Interviewer: How does an antibody grip a surface that mixes greasy side chains, long charged ones and exposed backbone? That is the problem posed by this DUF4258 domain-containing protein from a Candidatus Bathyarchaeota archaeon.

The target sequence: MKERGIGIEDLRRVFENPIFRFYDVSSRAEVTIGESILYDLKIFLVVIFRRKDDCLHIITIYPIRNVREEVERKVKSGRWIQI

The starting antibody Fv: VH: DVQLQESGPSLVKPSQTLSLTCSVTGDSVSSNFWSWIRKFPGNRLEYMGYVNPDGSTFYNPSLKSRISITRDTSKNQYYLDLNSVTTEDTATYYCANYNLAYWGQGTLVTVSA VL: DIVLTQSPATLSVTPGNSVSLSCRASQSIGYLLHWYQQKSHESPRLLIKAAYILDSGIPSRFSGSGSGTDFTLSINSVETEDFGMYFCQQSLNQPRTFGGGTKLEIK

This is the structural model for those sequences.
Amino acid sequence: MKERGIGIEDLRRVFENPIFRFYDVSSRAEVTIGESILYDLKIFLVVIFRRKDDCLHIITIYPIRNVREEVERKVKSGRWIQI
Amino acid sequence: DVQLQESGPSLVKPSQTLSLTCSVTGDSVSSNFWSWIRKFPGNRLEYMGYVNPDGSTFYNPSLKSRISITRDTSKNQYYLDLNSVTTEDTATYYCANYNLAYWGQGTLVTVSA
Amino acid sequence: DIVLTQSPATLSVTPGNSVSLSCRASQSIGYLLHWYQQKSHESPRLLIKAAYILDSGIPSRFSGSGSGTDFTLSINSVETEDFGMYFCQQSLNQPRTFGGGTKLEIK
């Protein structure tokens, strides 16, 4: 997260403006996806997290470029369930 | 595959409590979110609320003071109670899983004197 | 609440022709829009999830497109079993809300 130039504002934007939301069966956690900019490129951030006592516990964050293809693969395989 | 089936009375008098049961097979009531939806005459659908795995609930604010969603994990069932009904609560009631991918058959409940 | 406006209210079509149904959201909802079919005396059936992903077992003549506020369900070469009601539903905010529906009927 910090080492890739992803900061708190990037996370805030993803949580405030999600374009997808899922439940990840394998990690038993929520997934939210939103737009961000990394090194002046438009990208999509996948954030995997759990809710804990009014807090969000981030498990994994990773960027993707082709969001529709990645989402379709994960949903069709049954890994991500829409919520 | 997950199957859901509603059961309960088809006729309820005004001011009484409408009580419905959803029987679930193919999944555990304790490990998922479970919803109630109703369809009014004229094809308007209303999401009523859900119960989650830890037993906590969400209720549509339009129904908050009247609605209760509960479960019995030993019977693999969850329930709708809607109190103080009026004729405006006449609708077909559906149980469904959280993401609305699996629906029961629906049960028409008429509220009439 | 997020309002979903579906148009047209009724669409008459001859089997074999193609149609498109519209759903417009009162605010941007990303891809958090789902399409359902409901035939007479049946429960709703999920067709399209996340705006564009066909649910398992749904014929390929159905497709979904759009994001943000404007969404389309397309049926290529309508078949007789396709007549009925079509609803969109948003999952961005609670309460979940549905559109008013489009009735697809035989011309």
């Amino acid at each position: 997260m910090k080492e890739r130039g992803i900061g708190i504002e990037d996370l805030r934007r993803v949580f405030e403006n999600p374009i997808f939301r899922f439940y990840d069966v394998s990690s038993r956690a929520e997934v939210t996806i939103g737009e961000s900019i990394l090194y002046d490129l438009k990208i999509f951030l996948v954030v995997i997290f759990r809710r804990k006592d009014d807090c969000l516990h981030i498990i994994t964050i990773y960027p993707i470029r082709n969001v529709r293809e990645e989402v379709e693969r994960k949903v069709k395989s049954g890994r991500w369930i829409q919520i | 595959d997950v199957q859901l089936q509603e059961s309960g009375p088809s006729l309820v008098k005004p001011s009484q409590t409408l009580s419905l049961t959803c029987s679930v097979t193919g999944d555990s009531v304790s490990s998922n979110f479970w919803s109630w939806i109703r369809k009014f005459p004229g094809n308007r659908l209303e999401y009523m609320g859900y119960v989650n795995p830890d037993g906590s609930t969400f209720y549509n604010p339009s129904l908050k003071s009247r609605i209760s969603i509960t479960r019995d994990t030993s019977k693999n069932q969850y329930y709708l109670d809607l109190n103080s009904v009026t004729t405006e609560d006449t609708a077909t009631y559906y149980c469904a899983n959280y993401n609305l991918a699996y629906w029961g058959q629906g049960t028409l409940v008429t509220v009439s004197a | 609440d997020i309002v979903l406006t579906q148009s047209p209210a009724t669409l008459s079509v001859t089997p074999g022709n193609s149609v498109s149904l519209s759903c417009r959201a009162s605010q941007s909802i990303g891809y958090l829009l789902h399409w359902y079919q409901q035939k007479s005396h049946e429960s709703p059936r999920l067709l399209i999830k996340a705006a564009y992903i066909l649910d398992s077992g749904i014929p390929s003549r159905f497709s979904g497109s759009g994001s943000g506020t404007d969404f389309t369900l397309s049926i290529n070469s309508v078949e007789t079993e396709d007549f009925g009601m079509y609803f969109c539903q948003q999952s961005l905010n609670q309460p979940r809300t549905f559109g008013g529906g489009t009735k697809l009927e035989i011309k």

Designer: Every structure and outcome here is computed, a model's picture of the interface with no measurement behind it. Numbering runs sequentially along each chain, without an antibody scheme. Each mutant is built on and compared with the incumbent, the best design so far.

Interviewer: Take light Tyr31 to Ala. This CDR-L1 tyrosine pairs backbones with target Ile19 and rests against target Ile19, Phe20 and Arg68.

Designer: Predicted binding is much weaker, with no reliable pose. Alanine can still make backbone hydrogen bonds, so the loss probably lies in the ring's packing.

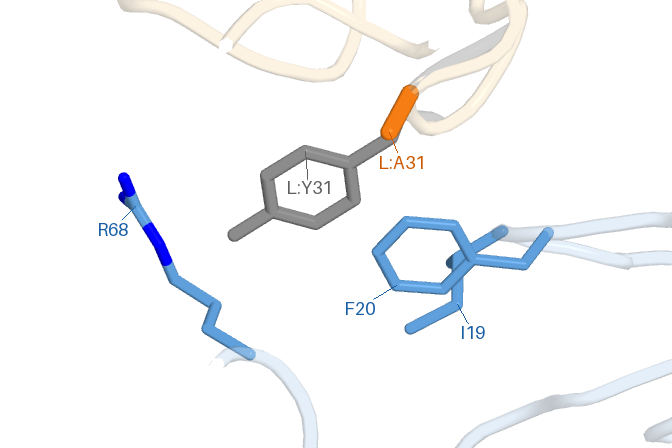
Light Tyr31 to Ala, overlaid on the incumbent's pose, with the old side chain gray, the new one orange and target Ile19, Phe20 and Arg68 blue. In every panel, a dashed line is a polar contact in that particular model; the description keeps to bonds found in a majority of the models.

Interviewer: What about light Ser91 to Asp, in CDR-L3? The serine's backbone hydrogen-bonds to target Arg21.

Designer: The swap is expected to reduce affinity sharply, and the docking becomes uncertain. An acid near arginine sounds attractive, but that bond comes from the backbone, and a carboxylate may be costly to bury here.

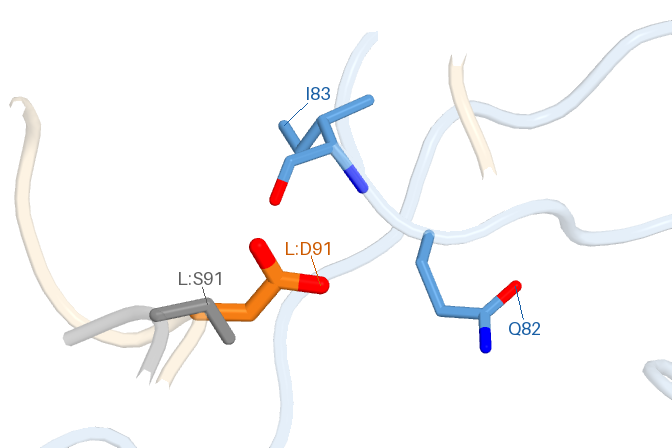
Light Ser91 to Asp, with target Gln82 and Ile83.

Interviewer: Light Ile53, in CDR-L2, lies against Val71, Glu72 and Val75 on a target helix. And if it becomes Phe?

Designer: The modelled interaction gets far weaker, leaving no trustworthy pose. Both residues are hydrophobic, so I suspect the larger, flat ring fits the helix poorly.

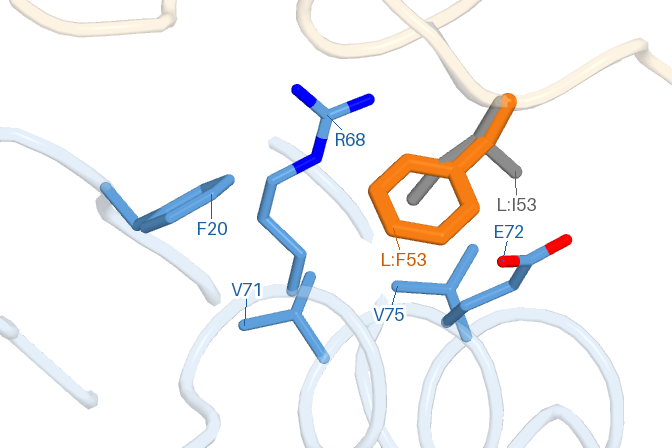
Light Ile53 to Phe, overlaid on the incumbent's pose, with target Phe20, Arg68, Val71, Glu72 and Val75.

Interviewer: One mutant combines heavy Asn99 to Asp with light Tyr31 to Leu, Leu32 to Ile and Arg96 to Asp. Asn99 touches target Gln82, Tyr31 has its starting contacts, Leu32 meets target Phe20 and Arg21, and Arg96 sits near that like-charged arginine.

Designer: Predicted binding is much weaker, and the model cannot place the antibody confidently. Any relief of charge repulsion seems outweighed. Losing the ring at light 31 is a suspect, though no swap is isolated.

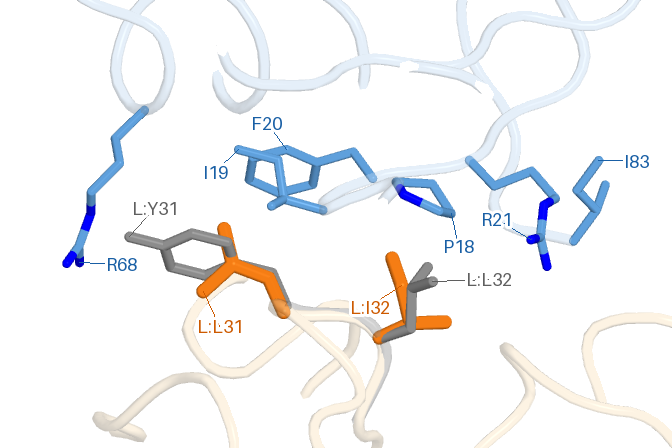
Light Tyr31 to Leu and Leu32 to Ile, overlaid on the incumbent's pose, with target Pro18 through Arg21, Arg68 and Ile83.

Interviewer: Consider light Leu32 to Phe, Tyr52 to Gln and Ser91 to Asp. Leu32 and Ser91 both contact target Arg21, while Tyr52, in CDR-L2, packs against target Phe20 and Arg68 and hydrogen-bonds to the latter's backbone.

Designer: Expected affinity drops steeply, with no settled pose. Asp91 does that alone, so this says little about the other swaps.

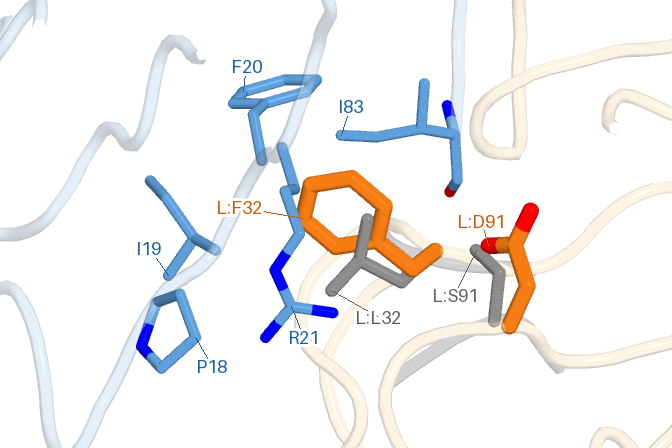
Light Leu32 to Phe and Ser91 to Asp, overlaid on the incumbent's pose, with target Pro18 through Arg21 and Ile83.

Interviewer: And light Tyr52 to Phe alone, removing the hydroxyl from the ring against target Phe20 and Arg68?

Designer: Predicted binding is stronger, and this becomes the incumbent. The ring keeps its packing, although the hydrogen bond goes and light Tyr31 loses touch with target Arg68. The ring apparently matters more than the hydroxyl, but the contacts don't explain the gain.

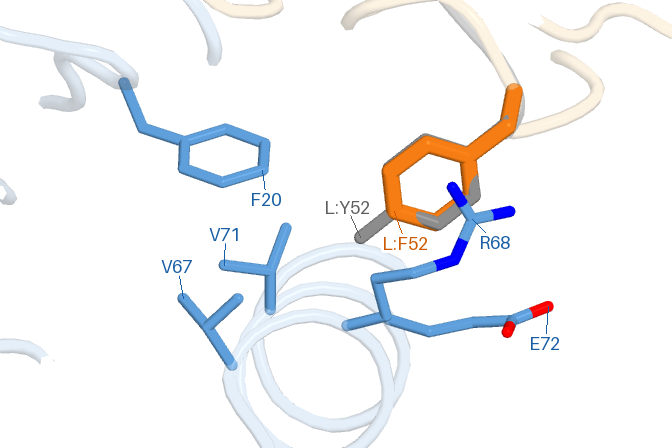
Light Tyr52 to Phe, with target Phe20, Val67, Arg68, Val71 and Glu72.

Interviewer: How about light Gly30 to Pro, Tyr31 to Asn and Leu92 to Glu? Gly30 grazes target Pro18 and Ile19, and Tyr31 lies on target Ile19 and Phe20. Leu92 touches target Pro18 and bonds through its backbone to target Arg21.

Designer: The modelled interaction gets much weaker and has no dependable geometry. Proline may distort the loop, while the polar replacements plausibly sacrifice packing.

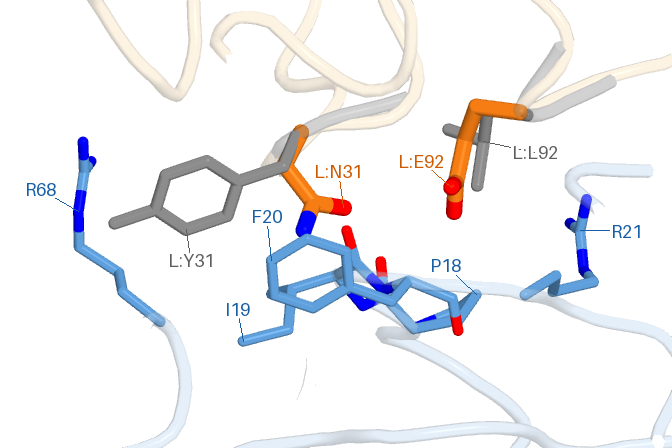
Light Tyr31 to Asn and Leu92 to Glu, overlaid on the incumbent's pose, with target Pro18 through Arg21 and Arg68.

Interviewer: Now heavy Asn99 to Ile, with light Ala50 to Gly and Leu92 to Val. Asn99 hydrogen-bonds to target Gln82's backbone, Ala50 touches target Phe20, and Leu92 still meets target Pro18 and Arg21.

Designer: These are expected to reduce affinity greatly, and no convincing pose emerges. Isoleucine's side chain cannot hydrogen-bond, and the other swaps trim packing surface. Any of them could be responsible.

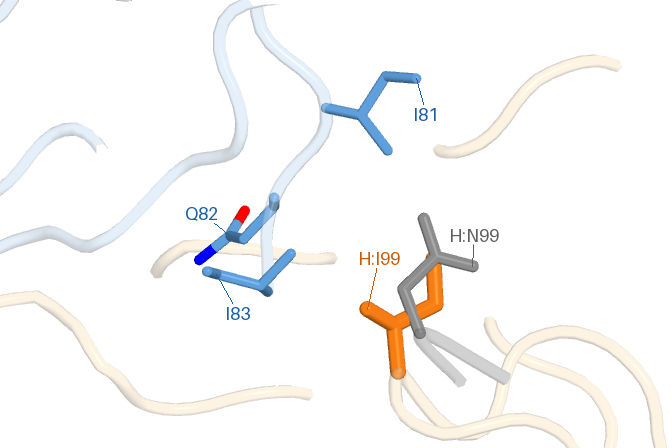
Heavy Asn99 to Ile, with target Ile81, Gln82 and Ile83.

Interviewer: Suppose light Gly30 goes to Ser, Tyr31 to Phe, Phe52 to Leu and Ile53 to Val. The first pair borders target Ile19, both rings touch target Phe20, and Ile53 meets target Val71 and Val75.

Designer: Predicted binding is far weaker, with the placement unresolved. Each swap looks mild, but together they may loosen the fit across strand and helix.

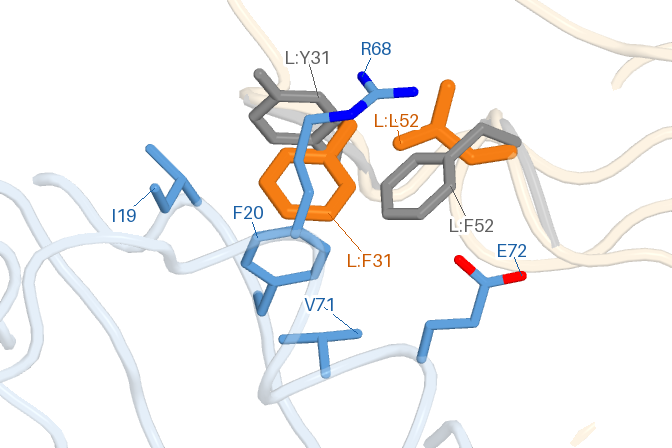
Light Tyr31 to Phe and Phe52 to Leu, overlaid on the incumbent's pose, with target Ile19, Phe20, Arg68, Val71 and Glu72.

Interviewer: What of light Leu32 to Asn, Phe52 to Tyr and Arg96 to Lys? Leu32 lies along target Ile19, Phe20 and Arg21, Phe52 meets target Phe20 and Arg68, and Arg96 remains near target Arg21.

Designer: The modelled interaction gets stronger, so all three carry forward in the new incumbent. Asn32 hydrogen-bonds to the backbone of target Ile19 and Arg21 while still touching Phe20. Tyr52 regains its hydrogen bond, and Lys96 makes one to target Gln82.

Elsewhere, heavy Tyr98 bonds to target Ile83's backbone, and heavy Asn99 touches target Ile81 and bonds to Gln82 through its own backbone. Light Ala50 leaves target Phe20, and light Ser91 loses its bond to target Arg21. Satisfying the strand's backbone and easing repulsion may both help, but the credit cannot be divided.

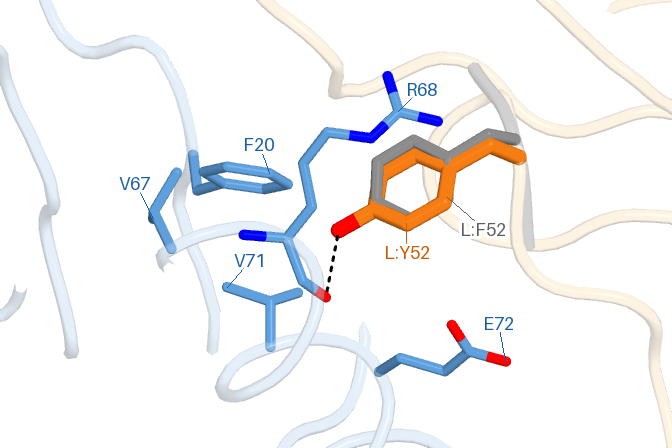
Light Phe52 to Tyr, with target Phe20, Val67, Arg68, Val71 and Glu72.

Interviewer: Take light Ile29 to Thr, Tyr52 to Leu and Leu92 to Arg. Ile29 brushes target Ile19, Tyr52 holds target Phe20 and Arg68, and Leu92 contacts target Pro18 and Arg21.

Designer: Expected affinity falls a long way, and the pose is doubtful. Losing the ring may hurt, as may putting a positive charge beside target Arg21.

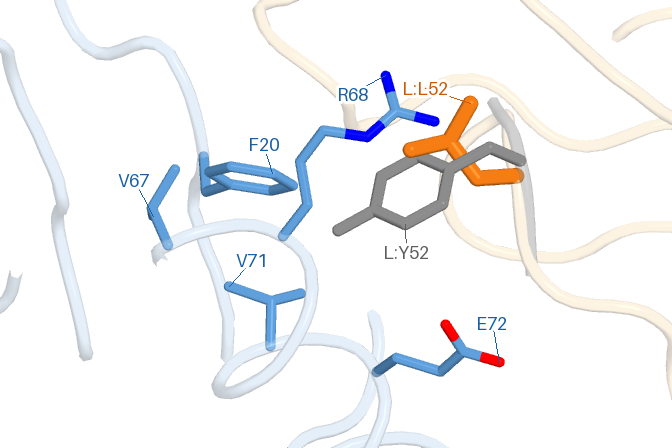
Light Tyr52 to Leu, overlaid on the incumbent's pose, with target Phe20, Val67, Arg68, Val71 and Glu72.

Interviewer: And light Lys49 to Leu, Tyr52 to Asp and Ser91 to Tyr? Framework Lys49 rests on target Val75, Tyr52 on target Phe20 and Arg68, and Ser91 now on target Gln82.

Designer: Predicted binding is much weaker, without a credible pose. Aspartate probably cannot replace the ring's packing, and tyrosine may crowd position 91.

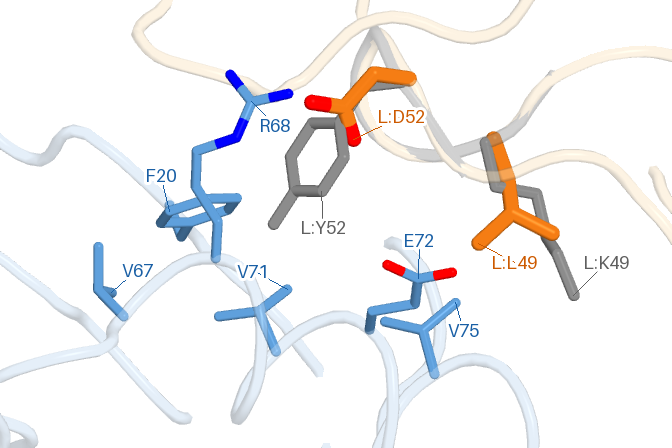
Light Tyr52 to Asp and Lys49 to Leu, overlaid on the incumbent's pose, with target Phe20, Val67, Arg68, Val71, Glu72 and Val75.

Interviewer: Heavy Asn99, in CDR-H3, touches target Ile81 and bonds through its backbone to target Gln82. What does Ser do there?

Designer: Predicted binding is essentially unchanged, so the incumbent stays. Serine keeps the same contacts, as might be expected when the backbone supplies the hydrogen bond.

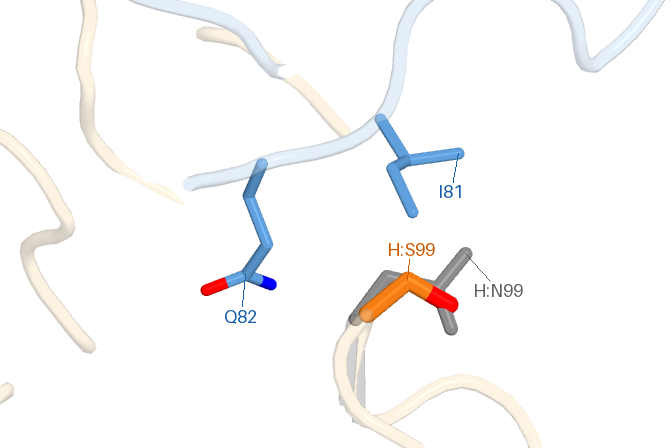
Heavy Asn99 to Ser, with target Ile81 and Gln82.

Interviewer: Consider heavy Phe33 to Tyr, with light Tyr31 to His and Asn93 to Gly. Phe33 touches target Tyr23, Tyr31 bonds to target Ile19 and packs against Phe20, and Asn93 skims target Arg21.

Designer: The modelled interaction gets far weaker. Yet Tyr33 and His31 keep their predecessors' contacts, and only Gly93 loses touch. The contacts don't account for so large a drop.

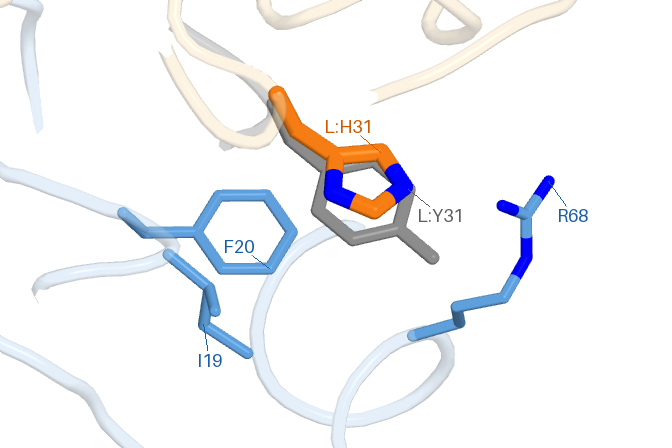
Light Tyr31 to His, with target Ile19, Phe20 and Arg68.

Interviewer: How about heavy Leu100 to Trp, with light Tyr31 to Trp, Leu54 to His and Ser91 to Lys? Leu100 grazes target Gln82, which Ser91 packs against. Tyr31 holds target Ile19 and Phe20, and Leu54 brushes target Lys76.

Designer: Together they are expected to reduce affinity markedly. Trp31 adds packing on target Ile19, Lys91 bonds to target Gln82's backbone, His54 stays peripheral, and Trp100 makes no lasting contact. Despite some new contacts nearby, heavy Tyr98 loses its hold on target Ile83, and heavy Asn99 leaves target Ile81. Added bulk may be displacing CDR-H3.

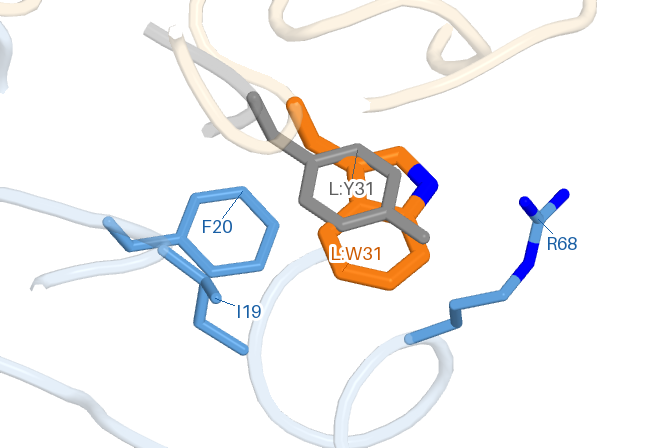
Light Tyr31 to Trp, with target Ile19, Phe20 and Arg68.

Interviewer: What about heavy Tyr98 to Lys, Asn99 to Glu and Leu100 to Met, with light Tyr31 to Trp? The heavy residues contact target Ile83, Ile81 and Gln82, Leu100 only faintly, while Tyr31 meets target Ile19 and Phe20.

Designer: Predicted binding is stronger, making this the incumbent. Lys98 gives up the hydrogen bond but spans target Tyr23 and Ile83, while Glu99 and Met100 preserve the earlier contacts. Trp31 keeps the backbone pairing and covers target Ile19, Phe20 and Arg68. Its broad ring plausibly helps, but it also appears in a much weaker mutant, so the gain belongs to the combination.

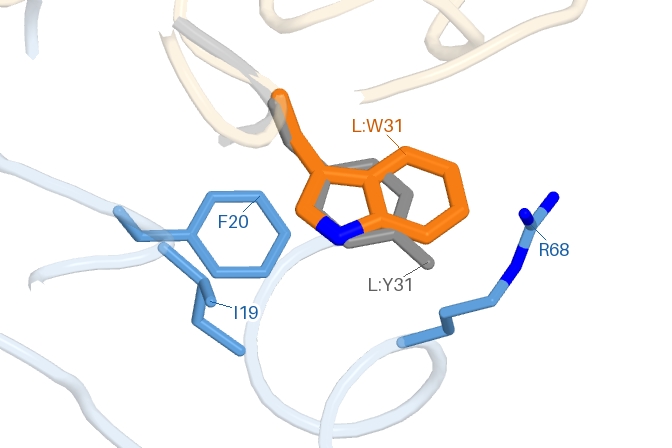
Light Tyr31 to Trp, with target Ile19, Phe20 and Arg68.

Interviewer: Which design comes out best overall?

Designer: That one, with a confidently modelled interface and predicted binding far stronger than the start's. It differs by heavy Lys98, Glu99 and Met100, and light Trp31, Asn32 and Lys96.

The final sequences: VH: DVQLQESGPSLVKPSQTLSLTCSVTGDSVSSNFWSWIRKFPGNRLEYMGYVNPDGSTFYNPSLKSRISITRDTSKNQYYLDLNSVTTEDTATYYCANKEMAYWGQGTLVTVSA VL: DIVLTQSPATLSVTPGNSVSLSCRASQSIGWNLHWYQQKSHESPRLLIKAAYILDSGIPSRFSGSGSGTDFTLSINSVETEDFGMYFCQQSLNQPKTFGGGTKLEIK

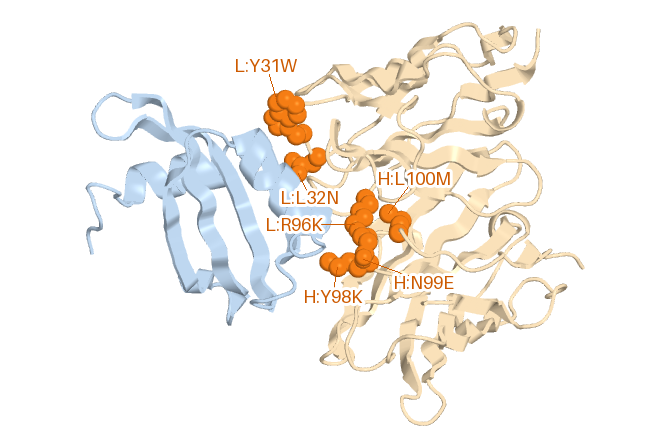
The whole final complex, target pale blue and binder pale orange, with side chains that differ from the start as orange spheres.

Interviewer: So what does this target want from a binder?

Designer: The predictions favor large aromatics around target Phe20 and Arg68: Trp or Tyr at light 31, and Tyr or Phe at light 52. They favor hydrogen bonds to the backbone of the target's Ile19 to Arg21 strand, supplied by light 31's backbone and light Asn32. Light Ile53 suits the helix at target Val71 and Val75, and light Leu92 suits target Pro18.

Target Gln82 takes polar partners, including light Tyr36, Gln89 and Lys96 and the backbone of heavy 99, where Asn, Ser and Glu all fit. Heavy Phe33 and Lys98 provide packing at target Tyr23, with Lys98 also reaching Ile83.

The clearest swaps to avoid, each predicted to weaken binding alone, are Ala at light 31, Phe at light 53 and Asp at light 91. Nonaromatic residues at light 52 and bulky ones at light 91 also look unfavorable, though only combined swaps support that.